The target is a ribonuclease P protein component from Pelomicrobium: MTLTVRPHSLPKAARLRQPGEFRAVFESRRSFAGRYFQVFARRNGLGMARLGLVVSRKVAPRAVDRNYAKRIAREVFRQRRASLGAEDIVVRLKRAIPRAEGIAAQQELAALMERIAPCRAS

The starting binder is a nanobody, numbered sequentially along its chain: QVQLVESGGGLVQAGGSLRLSCAASGFLSNLILMAWYRQAPGKEREWVAAIFASNGSTRYADSVKGRFTISRDNAKNTVYLQMNSLKPEDTAVYYCNVLTMPGSDGVEDYWGQGTQVTVSA

The two are predicted to dock like this:
């Protein structure tokens, strides 16, 4: 699946926007890591999944690269949002993603998010 | 712009102690946490300990629980790692990490340059 150019915003209700929300996810210590991303998760009481992003200037010095990584994370989250359940999820970028590697990064993140909901009923 | 400077590393015999410091310069807007990571040669960087700004809680990797203590001095924007009962397995470059949320849409993720800790048998 090739990353497409789409509107990058999520509804504000689906975003982590406060320091305390990020703190709660990191405190849980539930995480899974790949080559490009580390994903942290914590169950919430909201009946829906929410996304927070950590994309550092150290990892991706150029703004265009940071924005590209954010677009990938938002798109993968949007596609999987219903299957994730009531999870607060933080995606932390581990390295910049060259455009040629975008499909691999998207596939990695989808796999990491699948691990968050190991007892999913279909 | 935040800059982090670690200090306090060195060579110590097994069973010994070291205290690491990390001084943050610049403005720490909406601090989420301060943390220590370490990286041994040939291994991935691993989390060691964190202290959370909003409630002061601390968390530790299982490998260091009971031996390491993280603390901070809010007035100086400094985080410490007291390392007791050191083992050769603790040998690594130790990195300070700070997460802040200065804007509405993102977290800023800062890293220091690292300080070497070497524990001899």

The target site combines a helix bearing P19, F22, R23, F26 and E27, a strand from L51 to V55, and basic residues including R15, R17 and R92. All structures and outcomes here are computed, and none is measured. Each trial mutates the working design, meaning the best so far.

## Trial 1

F52H+N97Y+D105W changes the binder's F52, which lies against target R23, F26 and E27, N97, which hydrogen-bonds to target R92, and D105, which has no steady partner. We'd expect binding to be far weaker than the working design's. No reliable pose emerges, so the cause is unclear.

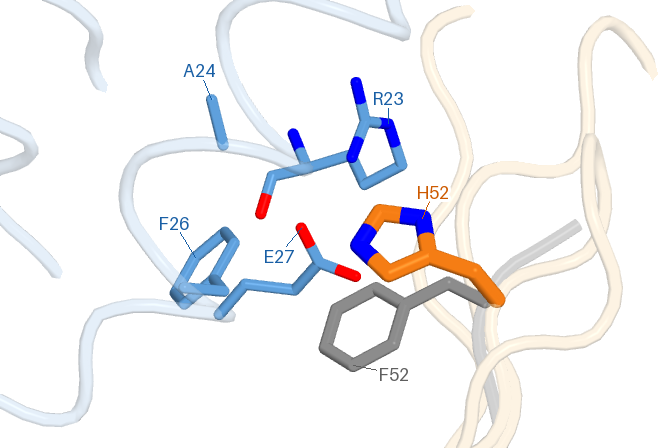
F52H overlaid on the earlier pose near target R23, F26 and E27, with the old side chain gray, the new orange and the target blue. Throughout, dashed lines are the polar contacts of just the one model drawn; the text counts only contacts that most of the models share.

## Trial 2

In S54W+S104W, S54 originally hydrogen-bonds to target R23, while S104 grazes target R17. Once both are replaced, the predicted interaction weakens sharply. The binder cannot be placed confidently, perhaps because tryptophan is too bulky at one or both positions.

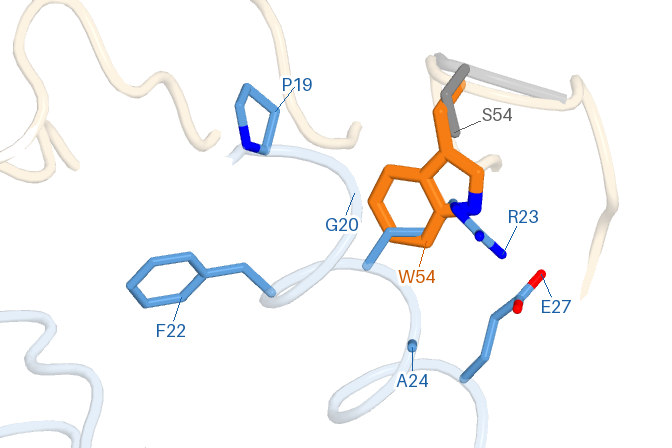
S54W overlaid on the earlier pose near target G20 and R23.

## Trial 3

N55E+R59Y+D105S replaces two hydrogen-bond partners of target E27, N55 and R59, along with the unengaged D105. This combination is predicted to hinder binding greatly. Its pose is uncertain, but adding an acid beside E27 while removing R59's salt bridge could cause repulsion.

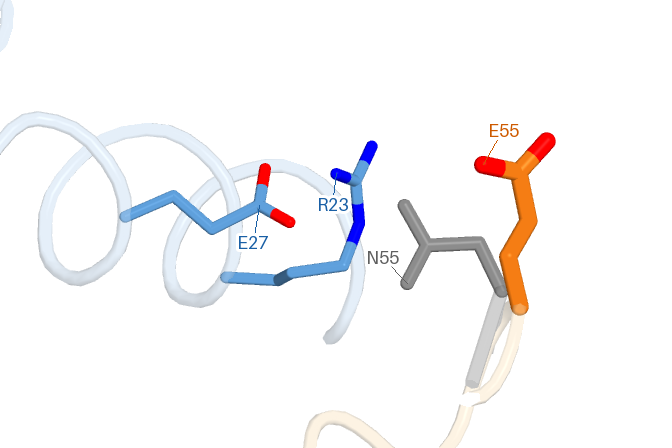
N55E overlaid on the earlier pose near target R23 and E27.

## Trial 4

I32E+L99H+D109S alters I32 and L99, which cover the target helix, and D109, which forms a salt bridge with target R92. The modelled interface binds far worse. No dependable pose remains, plausibly because polar groups suit the hydrophobic helix face poorly and R92 loses its counter-charge.

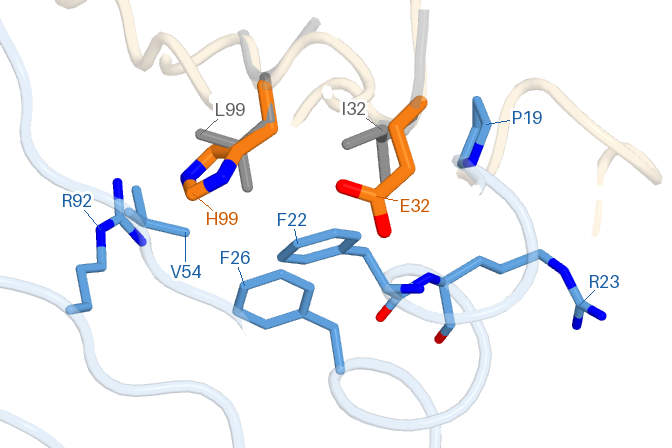
I32E+L99H overlaid on the earlier pose near target P19, F22 and F26.

## Trial 5

R59Q+M101L+D109Q changes the binder's salt-bridge partners for target E27 and R92, plus M101, which rests on target R17, Q18, P19 and F22. We'd expect much weaker binding. Without a trustworthy pose, the lost charge pairs are only a possible explanation.

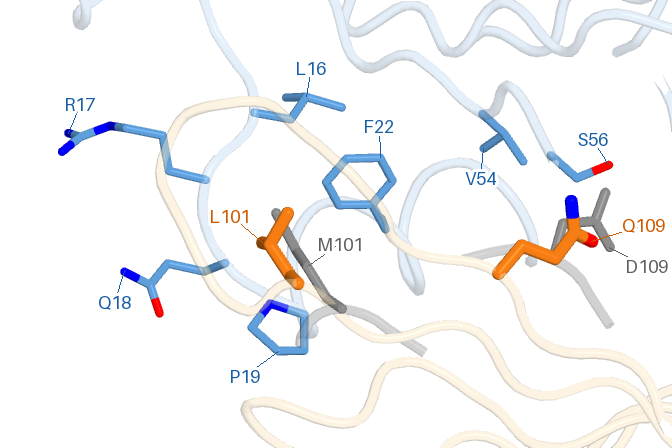
M101L+D109Q near target P19, F22, V54 and S56.

## Trial 6

D105Q+D109Q neutralizes two acids, of which only D109 steadily touches the target, at V54, S56 and R92. With these mutations, the computed interaction weakens greatly. The pose is unresolved, though suspicion grows that position 109 needs its charge. The starting sequence is still the working design.

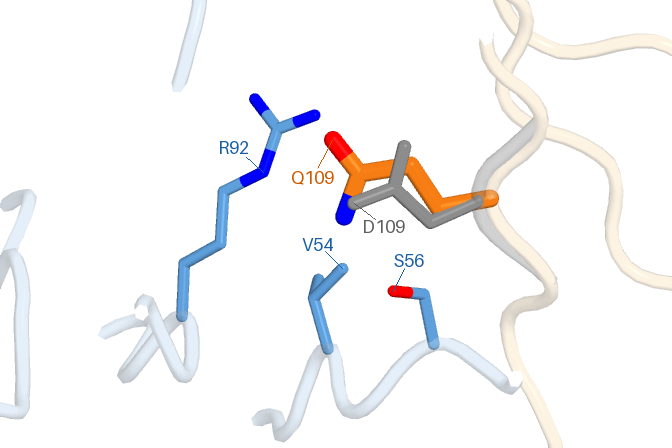
D109Q overlaid on the earlier pose near target V54, S56 and R92.

## Trial 7

G106L+V107A+D109E falls within CDR3, where G106 has no steady contact, V107 touches target F22 and V54, and D109 pairs with target R92. This set is predicted to help binding and becomes the working design.

L106 now lies against target L53 and V55. A107 forms backbone hydrogen bonds with both, and E109 adds another to V55 while keeping the salt bridge. Binder D105 reaches target R15 and R74, and binder L99 reaches V54, although N97 loses its bond to R92. Backbone pairing along the target strand probably explains the gain, but no single mutation can be credited.

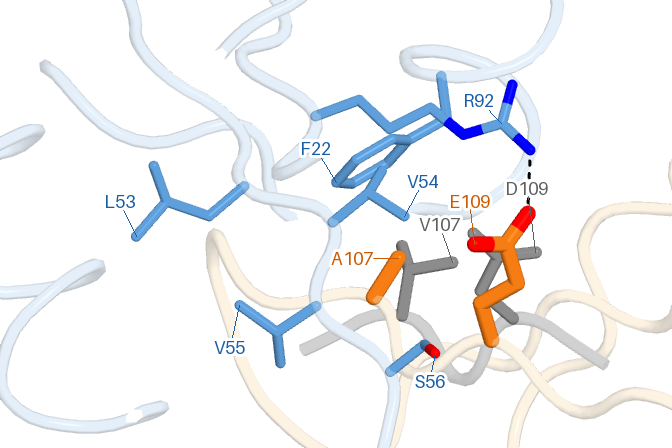
V107A+D109E near target L53, V54, V55 and R92.

## Trial 8

I32E+L106Q replaces I32, on target P19 and F22, and L106, on target L53 and V55. The interface is expected to bind far worse. No clear pose emerges, and either polar replacement may spoil hydrophobic packing.

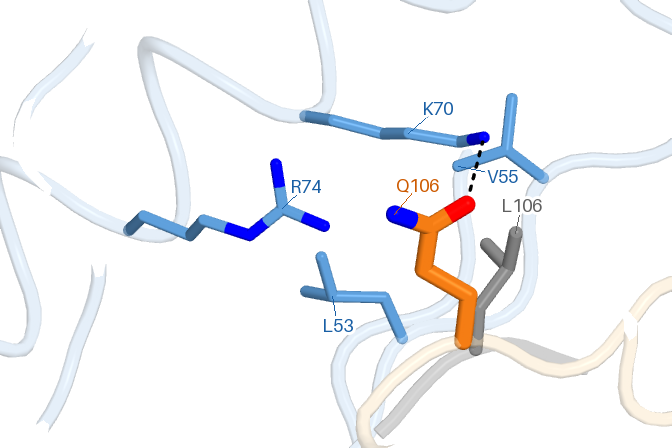
L106Q near target L53, V55 and K70.

## Trial 9

F52L+D105N changes F52, on the target helix, and D105, which contacts target R15, R74 and the backbone of L16 and L53. We'd expect binding far below the working design's.

N105 keeps only R15, and L52 loses target R23. Binder S54 and S57 also lose their hydrogen bonds to the helix, suggesting that the aromatic ring helps seat CDR2.

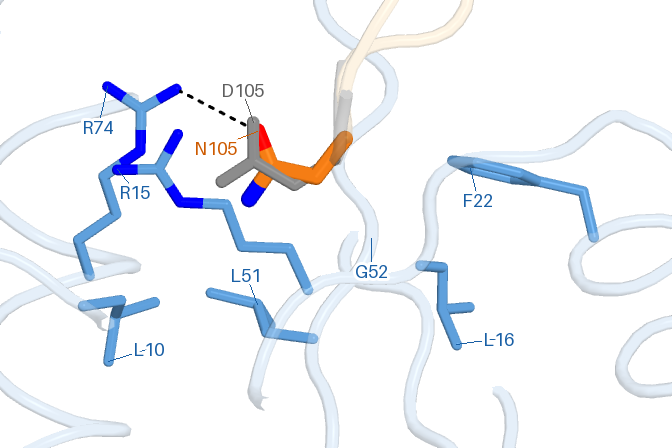
D105N near target R15, L16 and R74.

## Trial 10

S54D+M101L revisits S54, hydrogen-bonded to target R23, and M101, lying across target R17, Q18, P19 and F22. Once the pair is introduced, the predicted interaction strengthens, and both mutations carry forward.

D54 forms a salt bridge with R23, while L101 keeps methionine's partners. The charge pair is a plausible cause, though leucine may contribute. M101L's presence here also suggests that the other mutations drove the loss in trial 5.

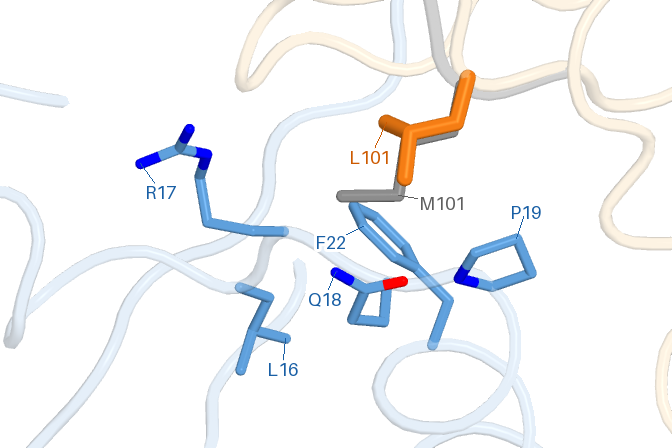
M101L near target R17, Q18, P19 and F22.

## Trial 11

F52M+L101F removes a ring beside target R23, F26 and E27 and adds one where L101 meets target P19 and F22. The exchange is predicted to hinder binding severely.

M52 loses F26 and binder N55 loses R23, whereas F101 retains leucine's partners. Position 52 again seems to prefer phenylalanine, though extra bulk at 101 could also matter.

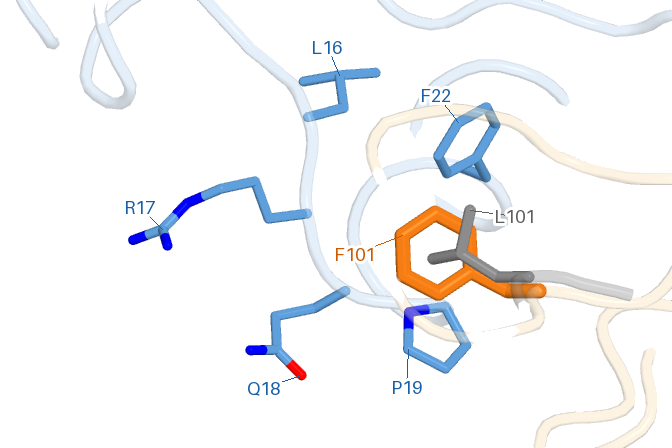
L101F near target R17, Q18, P19 and F22.

## Trial 12

L99M+D105G changes L99, against target F26 and V54, and D105, now salt-bridged to target R15 and R74. The modelled interface binds better, making this the working design.

M99 keeps the same partners, and binder D54 gains target G20. G105 trades the salt bridges for backbone hydrogen bonds to target L16 and L53. Glycine's flexibility may let the loop settle against the target, although M99's share is unknown.

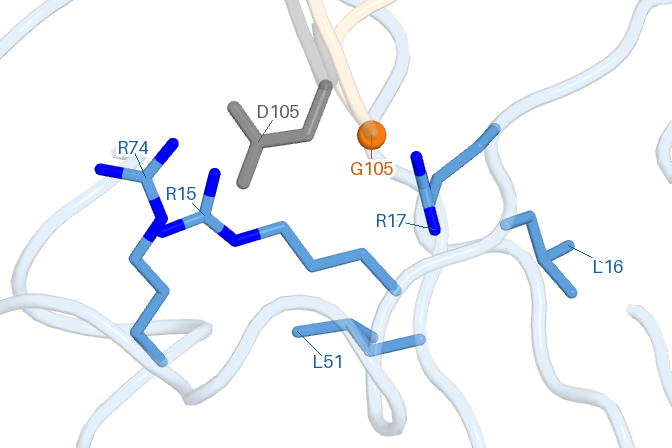
D105G near target R15, L16 and R74.

## Trial 13

I32P+L33H+L106R alters I32 and L33, which cover target P19, F22 and F26, and L106, which touches target L53, V55 and K70. We'd expect far weaker binding. The pose is unreliable, but proline may distort CDR1, histidine adds polarity, and arginine could repel K70.

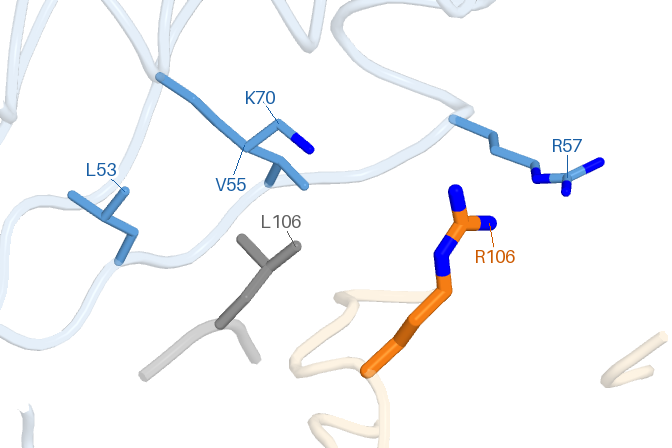
L106R overlaid on the earlier pose near target L53, V55 and K70.

## Trial 14

L33F+L101I+S104I changes L33, on target F26, L101, on the target patch around P19, and S104, which brushes target R15 to R17. With these in place, the computed interaction weakens.

I104 gains contact with target K12, R15 and R17, but I101 loses R17. Binder N30, Y37 and F52 lose target P19, R92 and F26, respectively. The altered shapes may push neighbouring residues out of position.

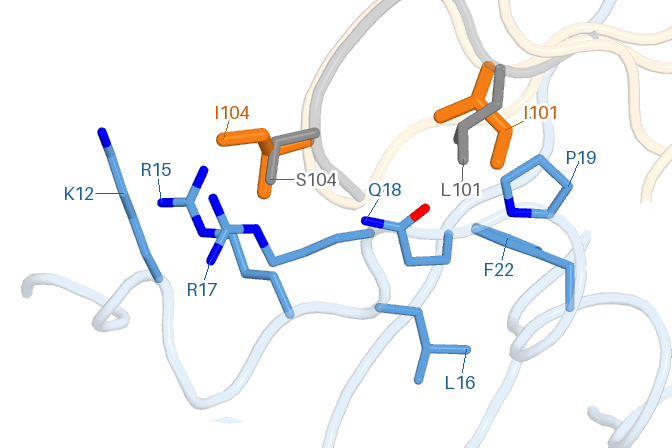
L101I+S104I near target K12, R15, R17 and P19.

## Trial 15

N55D+E109M replaces N55, which leans on target R23, and E109, the charge partner of target R92. The pair is predicted to hinder binding greatly.

D55 gains a salt bridge to R23 but sits near the like-charged target E27. M109 keeps its backbone bond but loses the salt bridge, and binder Y37 loses its hydrogen bond to R92. Both electrostatic changes probably carry a cost.

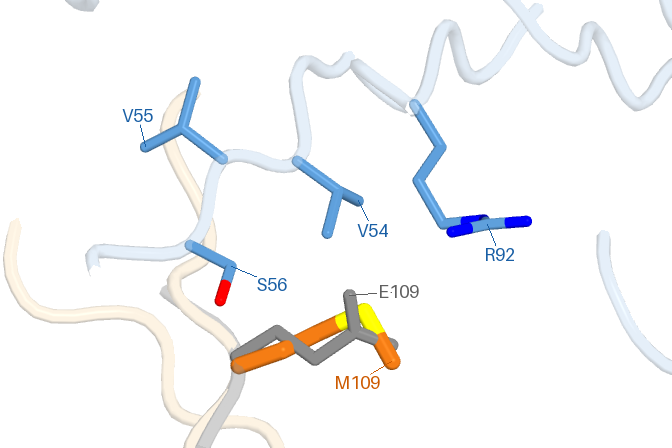
E109M near target V54, V55 and R92.

## What the predictions favor

The best design comes from trial 12 and carries S54D+L99M+M101L+D105G+G106L+V107A+D109E. It is predicted to bind far better than the start, with a confidently modelled interface.

Its sequence is: QVQLVESGGGLVQAGGSLRLSCAASGFLSNLILMAWYRQAPGKEREWVAAIFADNGSTRYADSVKGRFTISRDNAKNTVYLQMNSLKPEDTAVYYCNVMTLPGSGLAEEYWGQGTQVTVSA

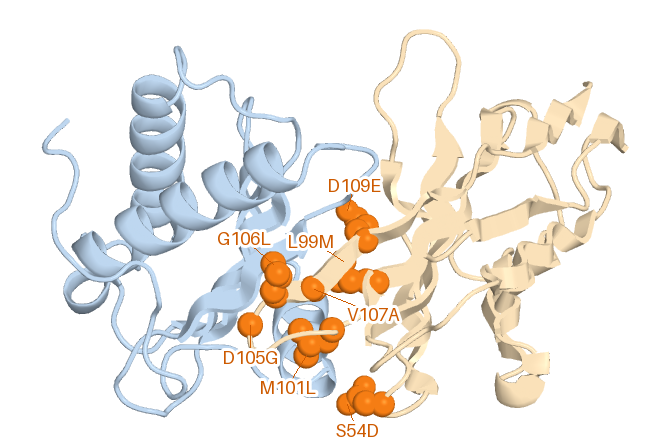
The final complex, with the target pale blue, the binder pale orange and mutated side chains as orange spheres.

The predictions favor hydrophobic cover for the target helix, with aliphatic side chains at binder positions 32, 33, 99 and 101 and phenylalanine at 52. Along the target strand they favor backbone pairing, with small residues at binder 105 and 107 flanking leucine at 106. Acids at binder 54 and 109 suit target R23 and R92, while binder S57 and R59 supply hydrogen bonds to target E27.

Because mutations came in groups, individual preferences remain inferences. The predictions argue against removing the charge at 109, placing an acid at 55, replacing F52, or introducing polar side chains at 32, 33, 99 or 106.